The starting design is a helical minibinder of 94 residues, modelled with its third helix lying across strands and loops of the target, the transcription negative regulator ChrR from Pseudomonadota. Every structure and every verdict on binding here comes from computation, not measurement.

The target sequence, which may be one domain of the protein: MTEGKSWDVDLDAALTPNGRDWQPFREGIEVSWIYRAENGGSSAAFLRYAPGATVPRHRHAGYEHILILNGSQIDDNGVHGAGTMMVSPPGTGHAVVSEEGCVVLAVWEKPVEFL

The starting binder: SNELYKIEKLLKEAEENFKNGNYEKVQELIAEIRSRIIKLLEKDEKYRMLYVDFAVVKTAFKGFMRNRTPETREEVLKAIKMAIKVVKELIAAQ

Backbone model:
């Protein structure tokens, strides 16, 4: 990625099975990075959850913004469907399950900390 | 209240059977625990945290059974311990 140059990201490509380069992230979840800063900086990615995939309980070191593009997620705070942006301030934490699967846009101010 | 203690016991039994390699028993316990948690969640949303942390147990165990490594084994143990911690917090809050 070339620093200092703006670019567009096509959300429809994230909803197309082979519309982006997907790589393993964790059991049942793939990631397609938009950008990934080194040394604990900001990152953004699409995450694609298979049905039943989970993220173990973790703490947010910085703000986390999660826009659900399709499907849904369940966390401590309820069921979150497509069109919802979940905003998590620093110091909050949760565990997540996506029973039906989902595709989300995630933006992290800082990397999450697994417990 | 009585259900939370039963779930705690079943989770500890699942942990012990997992450590001993009794994976068929672990699968049976996961199914029973899940059924009991769903019934609790239907009555009160306060059990949602337990539901989600237990979903992590189920996924971790599935991952271990597909690819048995020290890392996937540790993920199962950590998930079970977290679910037990959540149950204990719910019991203490009664």
């Amino acid at each position: 990625m070339t620093e200092g140059k703006s670019w567009d990201v096509d959300l429809d490509a994230a909803l197309t099975p082979n519309g982006r380069d997907w790589q393993p992230f964790r059991e049942g979840i793939e990631v397609s990075w938009i950008y990934r800063a080194e040394n604990g900086g900001s990152s953004a990615a699409f995450l694609r959850y298979a049905p039943g995939a989970t993220v173990p309980r973790h703490r947010h070191a910085g703000y986390e913004h999660i826009l659900i593009l399709n499907g849904s997620q369940i966390d401590d705070n309820g069921v979150h469907g497509a069109g919802t942006m979940m905003v998590s301030p620093p110091g909050t934490g949760h565990a997540v399950v996506s029973e039906e699967g989902c595709v989300v846009l995630a933006v992290w101010e800082k990397p999450v900390e697994f417990l | 209240s009585n259900e939370l203690y039963k779930i705690e016991k079943l989770l500890k039994e699942a942990e012990e059977n997992f450590k001993n390699g009794n994976y068929e028993k672990v699968q049976e316990l996961i199914a029973e625990i899940r059924s009991r948690i769903i019934k609790l969640l239907e009555k009160d949303e306060k059990y949602r945290m337990l539901y989600v942390d237990f979903a992590v147990v189920k996924t971790a165990f599935k991952g271990f059974m597909r690819n048995r490594t020290p890392e996937t084994r540790e993920e199962v143990l950590k998930a079970i311990k977290m679910a037990i911690k959540v149950v204990k917090e719910l019991i203490a809050a009664q």

Along helix 3, the binder's V52 nestles among the target's I74, D75, A95, V96 and V97. Binder A55 rests on target V97, V56 on target T54 and P56, and T59 hydrogen bonds to target T54 and the backbone of G52. Binder R48 lies against target I74 and G78, and M49 against target R57 and D76. Salt bridges join binder D53 to target R57 and binder R66 to target E27, while binder Y51 hydrogen bonds to target E99. From helix 4, M82 also reaches target R57.

Does Q27K favour binding or disfavour it? Neither, the prediction suggests. This binder position is on helix 2, where neither glutamine nor lysine keeps in touch with the target, so the added charge has no evident partner there. The starting design remains the current lead.

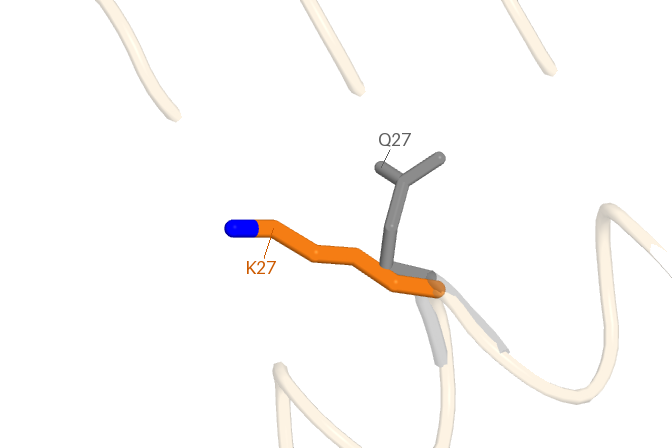
The binder's Q27K swap, with the old side chain gray and the new one orange; target residues, blue in these close-ups, are too distant to appear. Dashes in these pictures mark polar contacts in a single prediction; some don't hold up in repeat predictions, and the text doesn't count them.

Is binding lost with A55T? Yes, predicted binding declines. Threonine meets target V97 just as alanine does, and gains no new partner. It is larger, more polar and branched close to the backbone, so it may suit both this spot and helix 3 less well. Alanine stays.

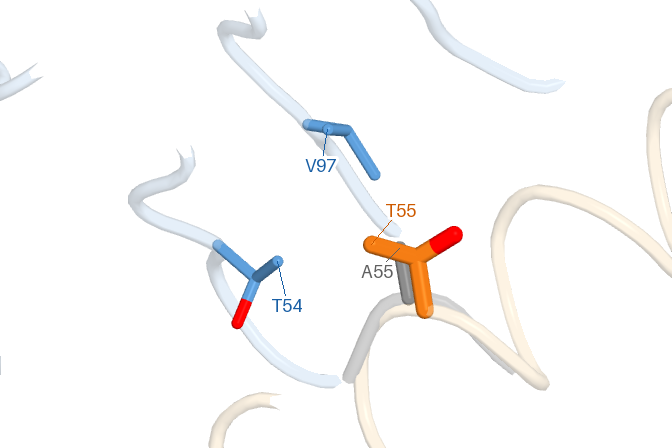
A55T beside target T54 and V97.

Where does the mutant with V52L, A55W and R66N stand relative to the current lead? Behind it in predicted binding. On helix 3, L52 keeps target I74, D75 and V97 but trades A95 and V96 for D76. W55 spreads beyond target V97 to G52, T54 and E99, and the short, neutral N66 gives up the salt bridge to target E27. Elsewhere, binder E75 gains a salt bridge to target R26, R48 shifts from target I74 to D76, and M49 leaves target D76. Crowding and the lost charge pair are plausible costs, but no single swap can be blamed, and none is kept.

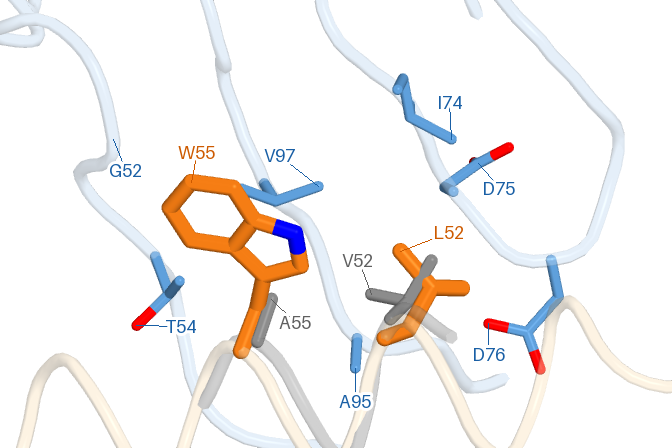
V52L and A55W among target G52, T54, I74, D75, D76, A95 and V97.

Does G63H help binding or hinder it? Neither, as computed. Glycine on helix 3 only grazes target E27, whereas histidine leans on it and forms a hydrogen bond. Such a bond may do little more than replace one to water, which could explain the lack of benefit. The current lead keeps glycine.

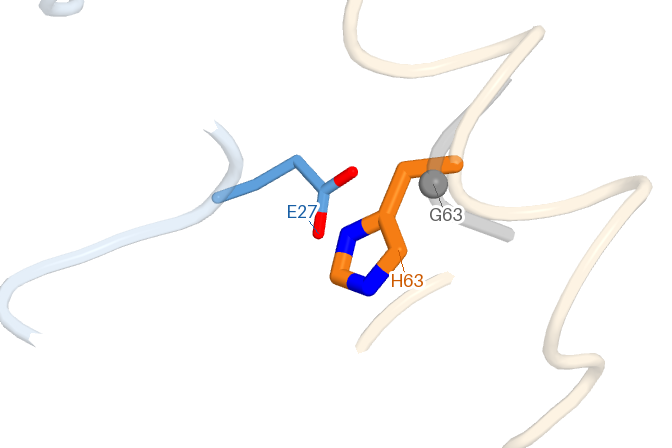
G63H next to target E27.

Does binding suffer with T59L? Yes, it is predicted to weaken, so the swap is dropped. Leucine lies against target E27, A53 and T54, but has no hydroxyl to continue threonine's hydrogen bonds to target G52 and T54. Perhaps this particular side chain does not fit well enough to repay their loss.

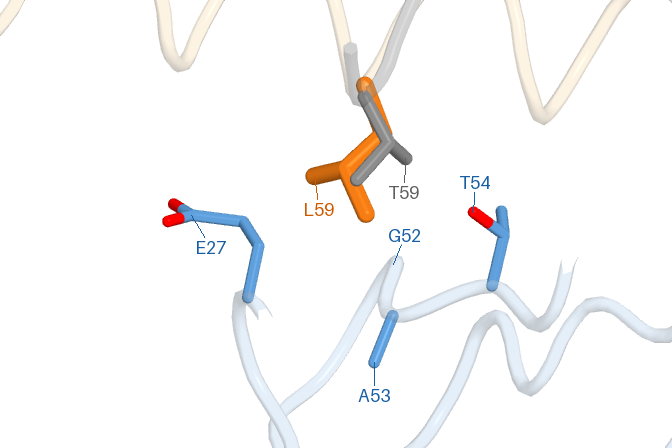
T59L with target E27, G52, A53 and T54.

How does the mutant carrying K6E, R36K and K43E compare with the current lead? It is level in modelled binding and is not carried forward. Binder position 6 is on helix 1, positions 36 and 43 are on helix 2, and none holds a target contact before or after. Even the charge reversals seem to pass unnoticed.

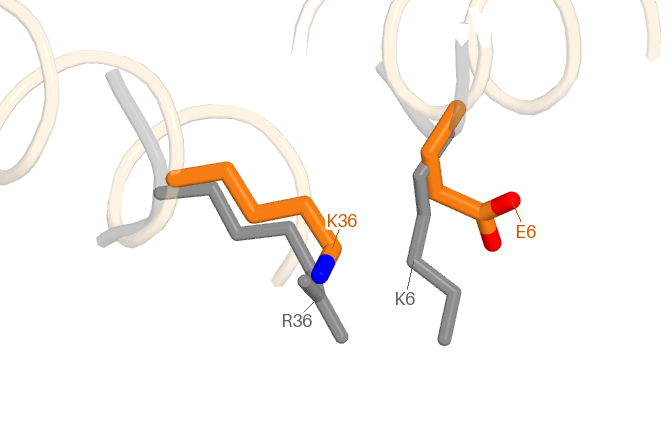
K6E and R36K, with no target residue near enough to draw.

Is V52R good for binding or bad? Very bad, by prediction, and valine stays. In the current lead it sits against a largely nonpolar patch that includes target I74, A95, V96 and V97. With arginine, the binder cannot be placed reliably, so there are no new contacts to read. A long, charged side chain probably cannot fit where the compact valine does, even with target D75 and D76 nearby.

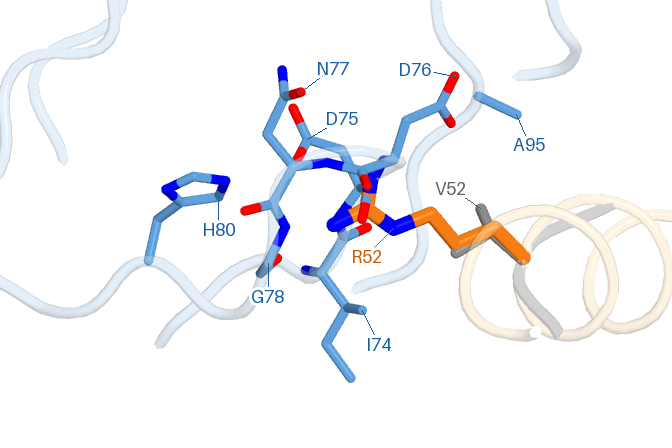
V52R laid onto the current lead's pose, near target I74, D75, D76, N77, G78, H80 and A95.

Is binding lost with A55F? Yes, it falls in the model. Phenylalanine keeps target V97 and adds G52, T54 and E99, but binder T59, a helical turn away, loses its hydrogen bond to target T54. Together with the threonine result, this suggests that position 55 has little room to spare: touching more of the target need not mean fitting it better. Alanine is retained.

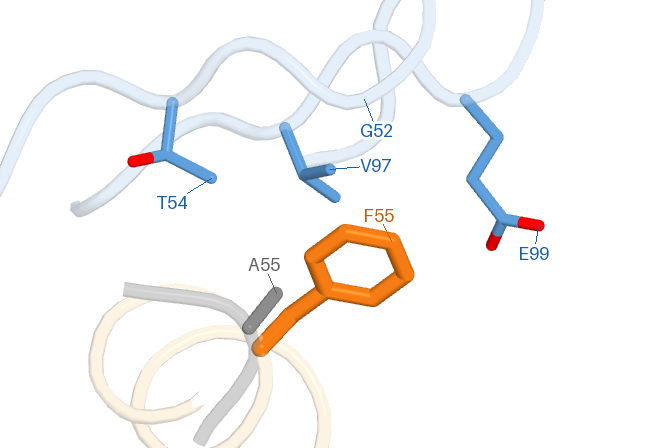
A55F with target G52, T54, V97 and E99.

Can you say where T59Y stands against the current lead? Ahead in predicted binding, and it becomes the current lead. Tyrosine lies across target E27, G52, A53 and T54. Threonine's hydrogen bonds disappear and binder V52 loses touch with target V97, yet the design improves. Those bonds are evidently dispensable, and a broad, flat ring may cover this stretch of strand and loop in a way that branched leucine cannot.

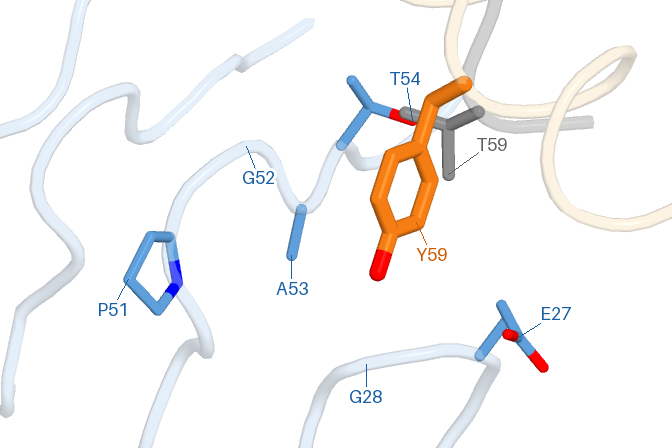
T59Y with target E27, G28, P51, G52, A53 and T54.

Does V56A favour binding or disfavour it? It strongly disfavours predicted binding and is discarded. From helix 3, valine reaches both T54 and P56 of the target, while alanine reaches only T54. Trimming the side chain likely leaves a gap over the proline ring, a natural partner for a nonpolar group.

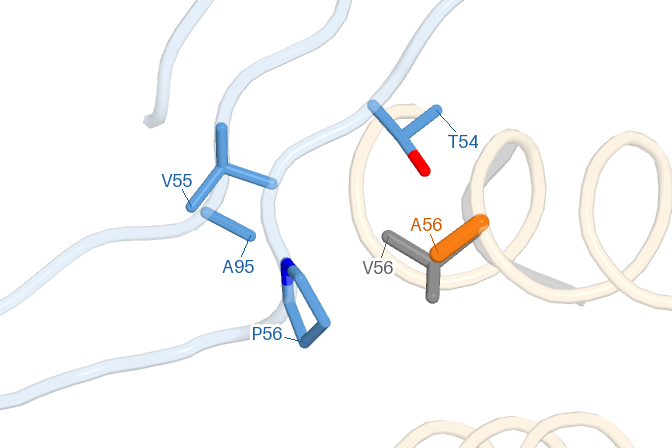
V56A facing target T54, V55, P56 and A95.

Is binding lost when R48H, V52H and V56L come together? Yes, the predicted decline is steep. The original binder residues cover target I74 and G78, the patch around A95 and V96, and T54 with P56. The mutant has no trustworthy placement on the target. Reshaping so much of helix 3 probably spoils the fit, though the share of each swap is unknown. The current lead stands.

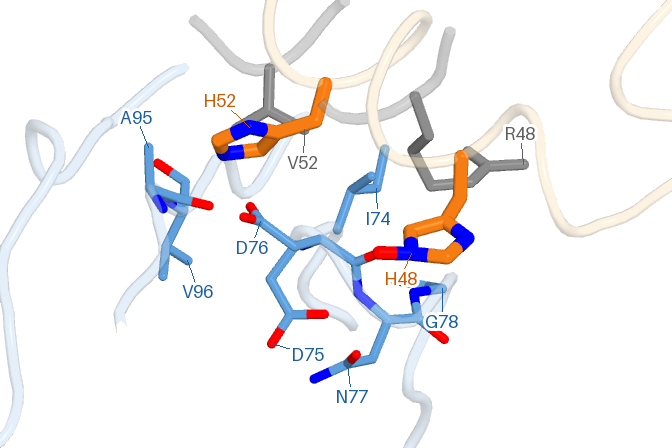
V52H and R48H with target I74, D75, D76, N77, G78, A95 and V96.

Where do K6E, F54I and V86I together leave the binder? Ahead of the current lead in computed binding, and all three are carried forward. Neither position 6 on helix 1 nor position 54 on helix 3 has a lasting target contact, before or after. On helix 4, I86 reaches target R57, which valine does not, while binder M49 lets go of that arginine. The extra carbon may help cover the arginine's long side chain, but F54I could also act within the binder, so the credit belongs to the set.

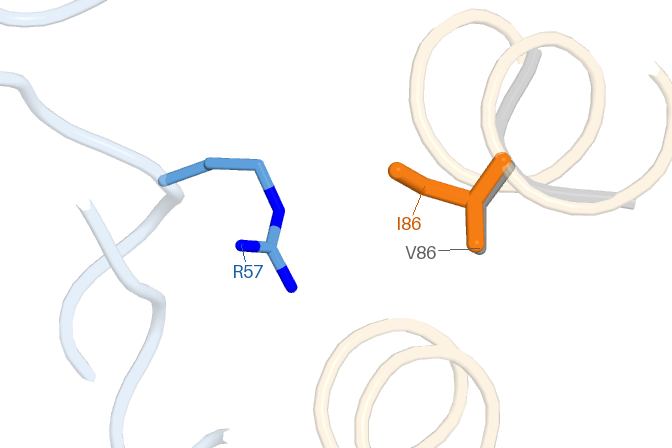
V86I beside target R57.

Does R36K alone strengthen binding or weaken it? Neither, it seems from the prediction. The swap preserves the charge at a helix 2 site that does not engage the target. A hydrogen bond involving the backbone appears between binder M49 and target R57, without clear benefit, and the swap is not kept.

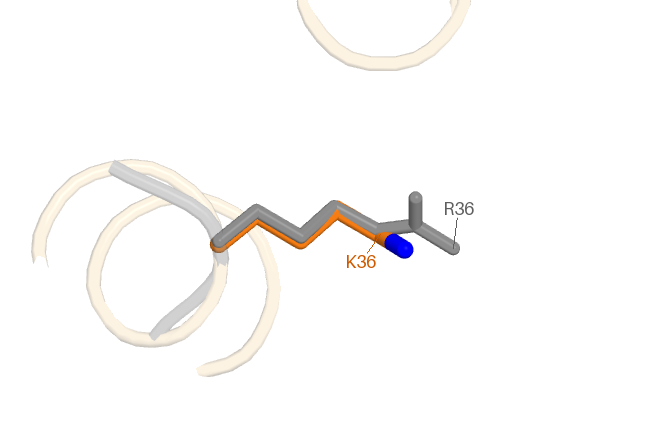
R36K, with no target residue within drawing distance.

Does A93E cost any binding? No, binding is expected to be preserved. Position 93 lies at the end of the binder's helix 4, and neither alanine nor glutamate settles against the target, which probably explains the tolerance. The current lead is unchanged.

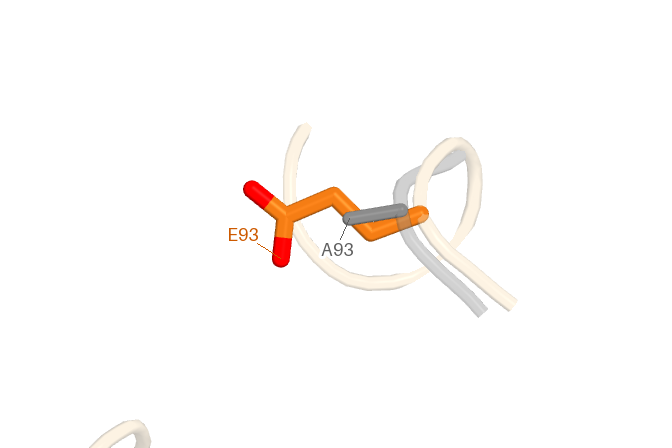
A93E, with no target residue close enough to show.

Where does the V56S mutant stand relative to the current lead? Far behind in predicted binding. Serine only brushes target T54 and V55, where valine presses on T54 and P56, and binder Y59 loses a contact it has in the current lead with target G28. Alanine and serine both give up target P56, which suggests that position 56 needs valine's nonpolar bulk. Valine stays.

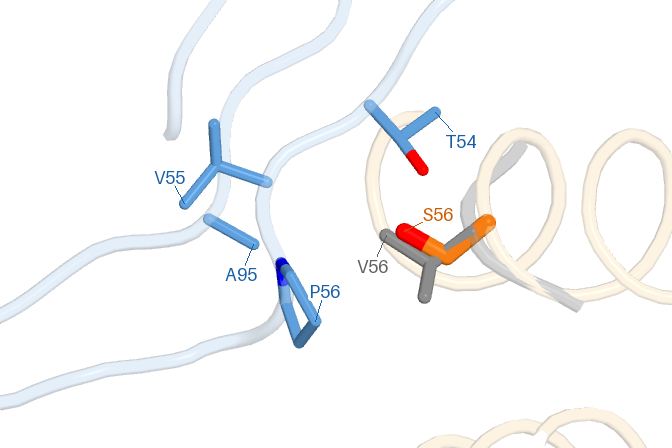
V56S facing target T54, V55, P56 and A95.

Do R36K, M49K and Y59M together favour binding or disfavour it? Neither, as modelled, and they are not adopted. Binder position 36 remains out of contact. K49 keeps methionine's contact with target D76 and adds R57, bringing like charges close. M59 retains target E27, A53 and T54 but loses G28 and G52. These are the same partners that leucine has in its weaker mutant, so contacts alone do not explain the tie. Flexible methionine may fit better, or the swaps may offset one another.

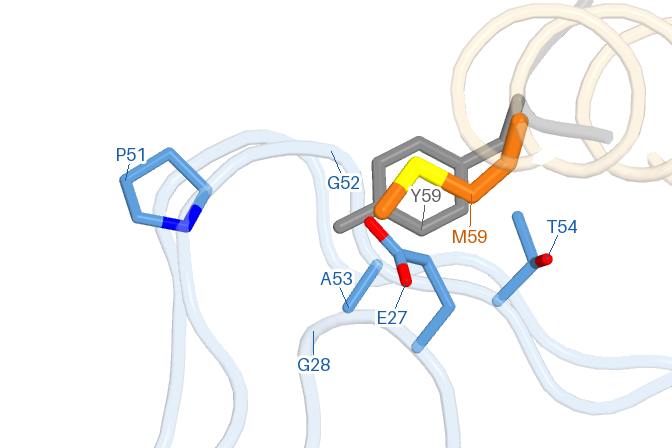
Y59M with target E27, G28, P51, G52, A53 and T54.

The best design overall carries K6E, F54I, T59Y and V86I. It is predicted to bind better than the start, with a confidently modelled interface.

Its sequence: SNELYEIEKLLKEAEENFKNGNYEKVQELIAEIRSRIIKLLEKDEKYRMLYVDIAVVKYAFKGFMRNRTPETREEVLKAIKMAIKIVKELIAAQ

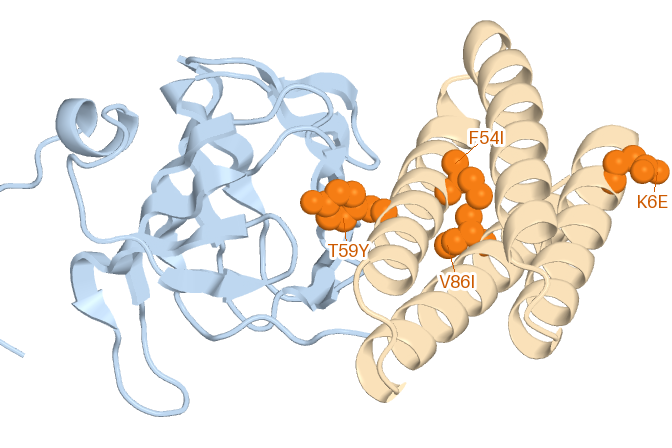
The whole final complex, with the target pale blue, the binder pale orange and the side chains changed by K6E, F54I, T59Y and V86I as orange spheres.

What, then, does this target want from a binder? The predictions favour a helix with compact, nonpolar side chains at its centre: V52 against the target's I74, A95 and V96, a small A55 against target V97, and V56 against target T54 and P56. At binder position 59 they favour tyrosine spread over target E27, G28 and G52 to T54, with methionine tolerated in one combination.

Around that centre, the best design keeps binder D53 paired with target R57, R66 with target E27, Y51 with target E99, and R48 against target I74, D75 and G78, though none of these is tested alone. Binder M82 and I86 add nonpolar cover for target R57, the latter as part of a favourable set.

The predictions argue against arginine at binder position 52, larger residues at 55, smaller ones at 56 and leucine at 59. They show little to gain from changing charges away from the interface, and suggest that a close fit matters more here than an extra hydrogen bond.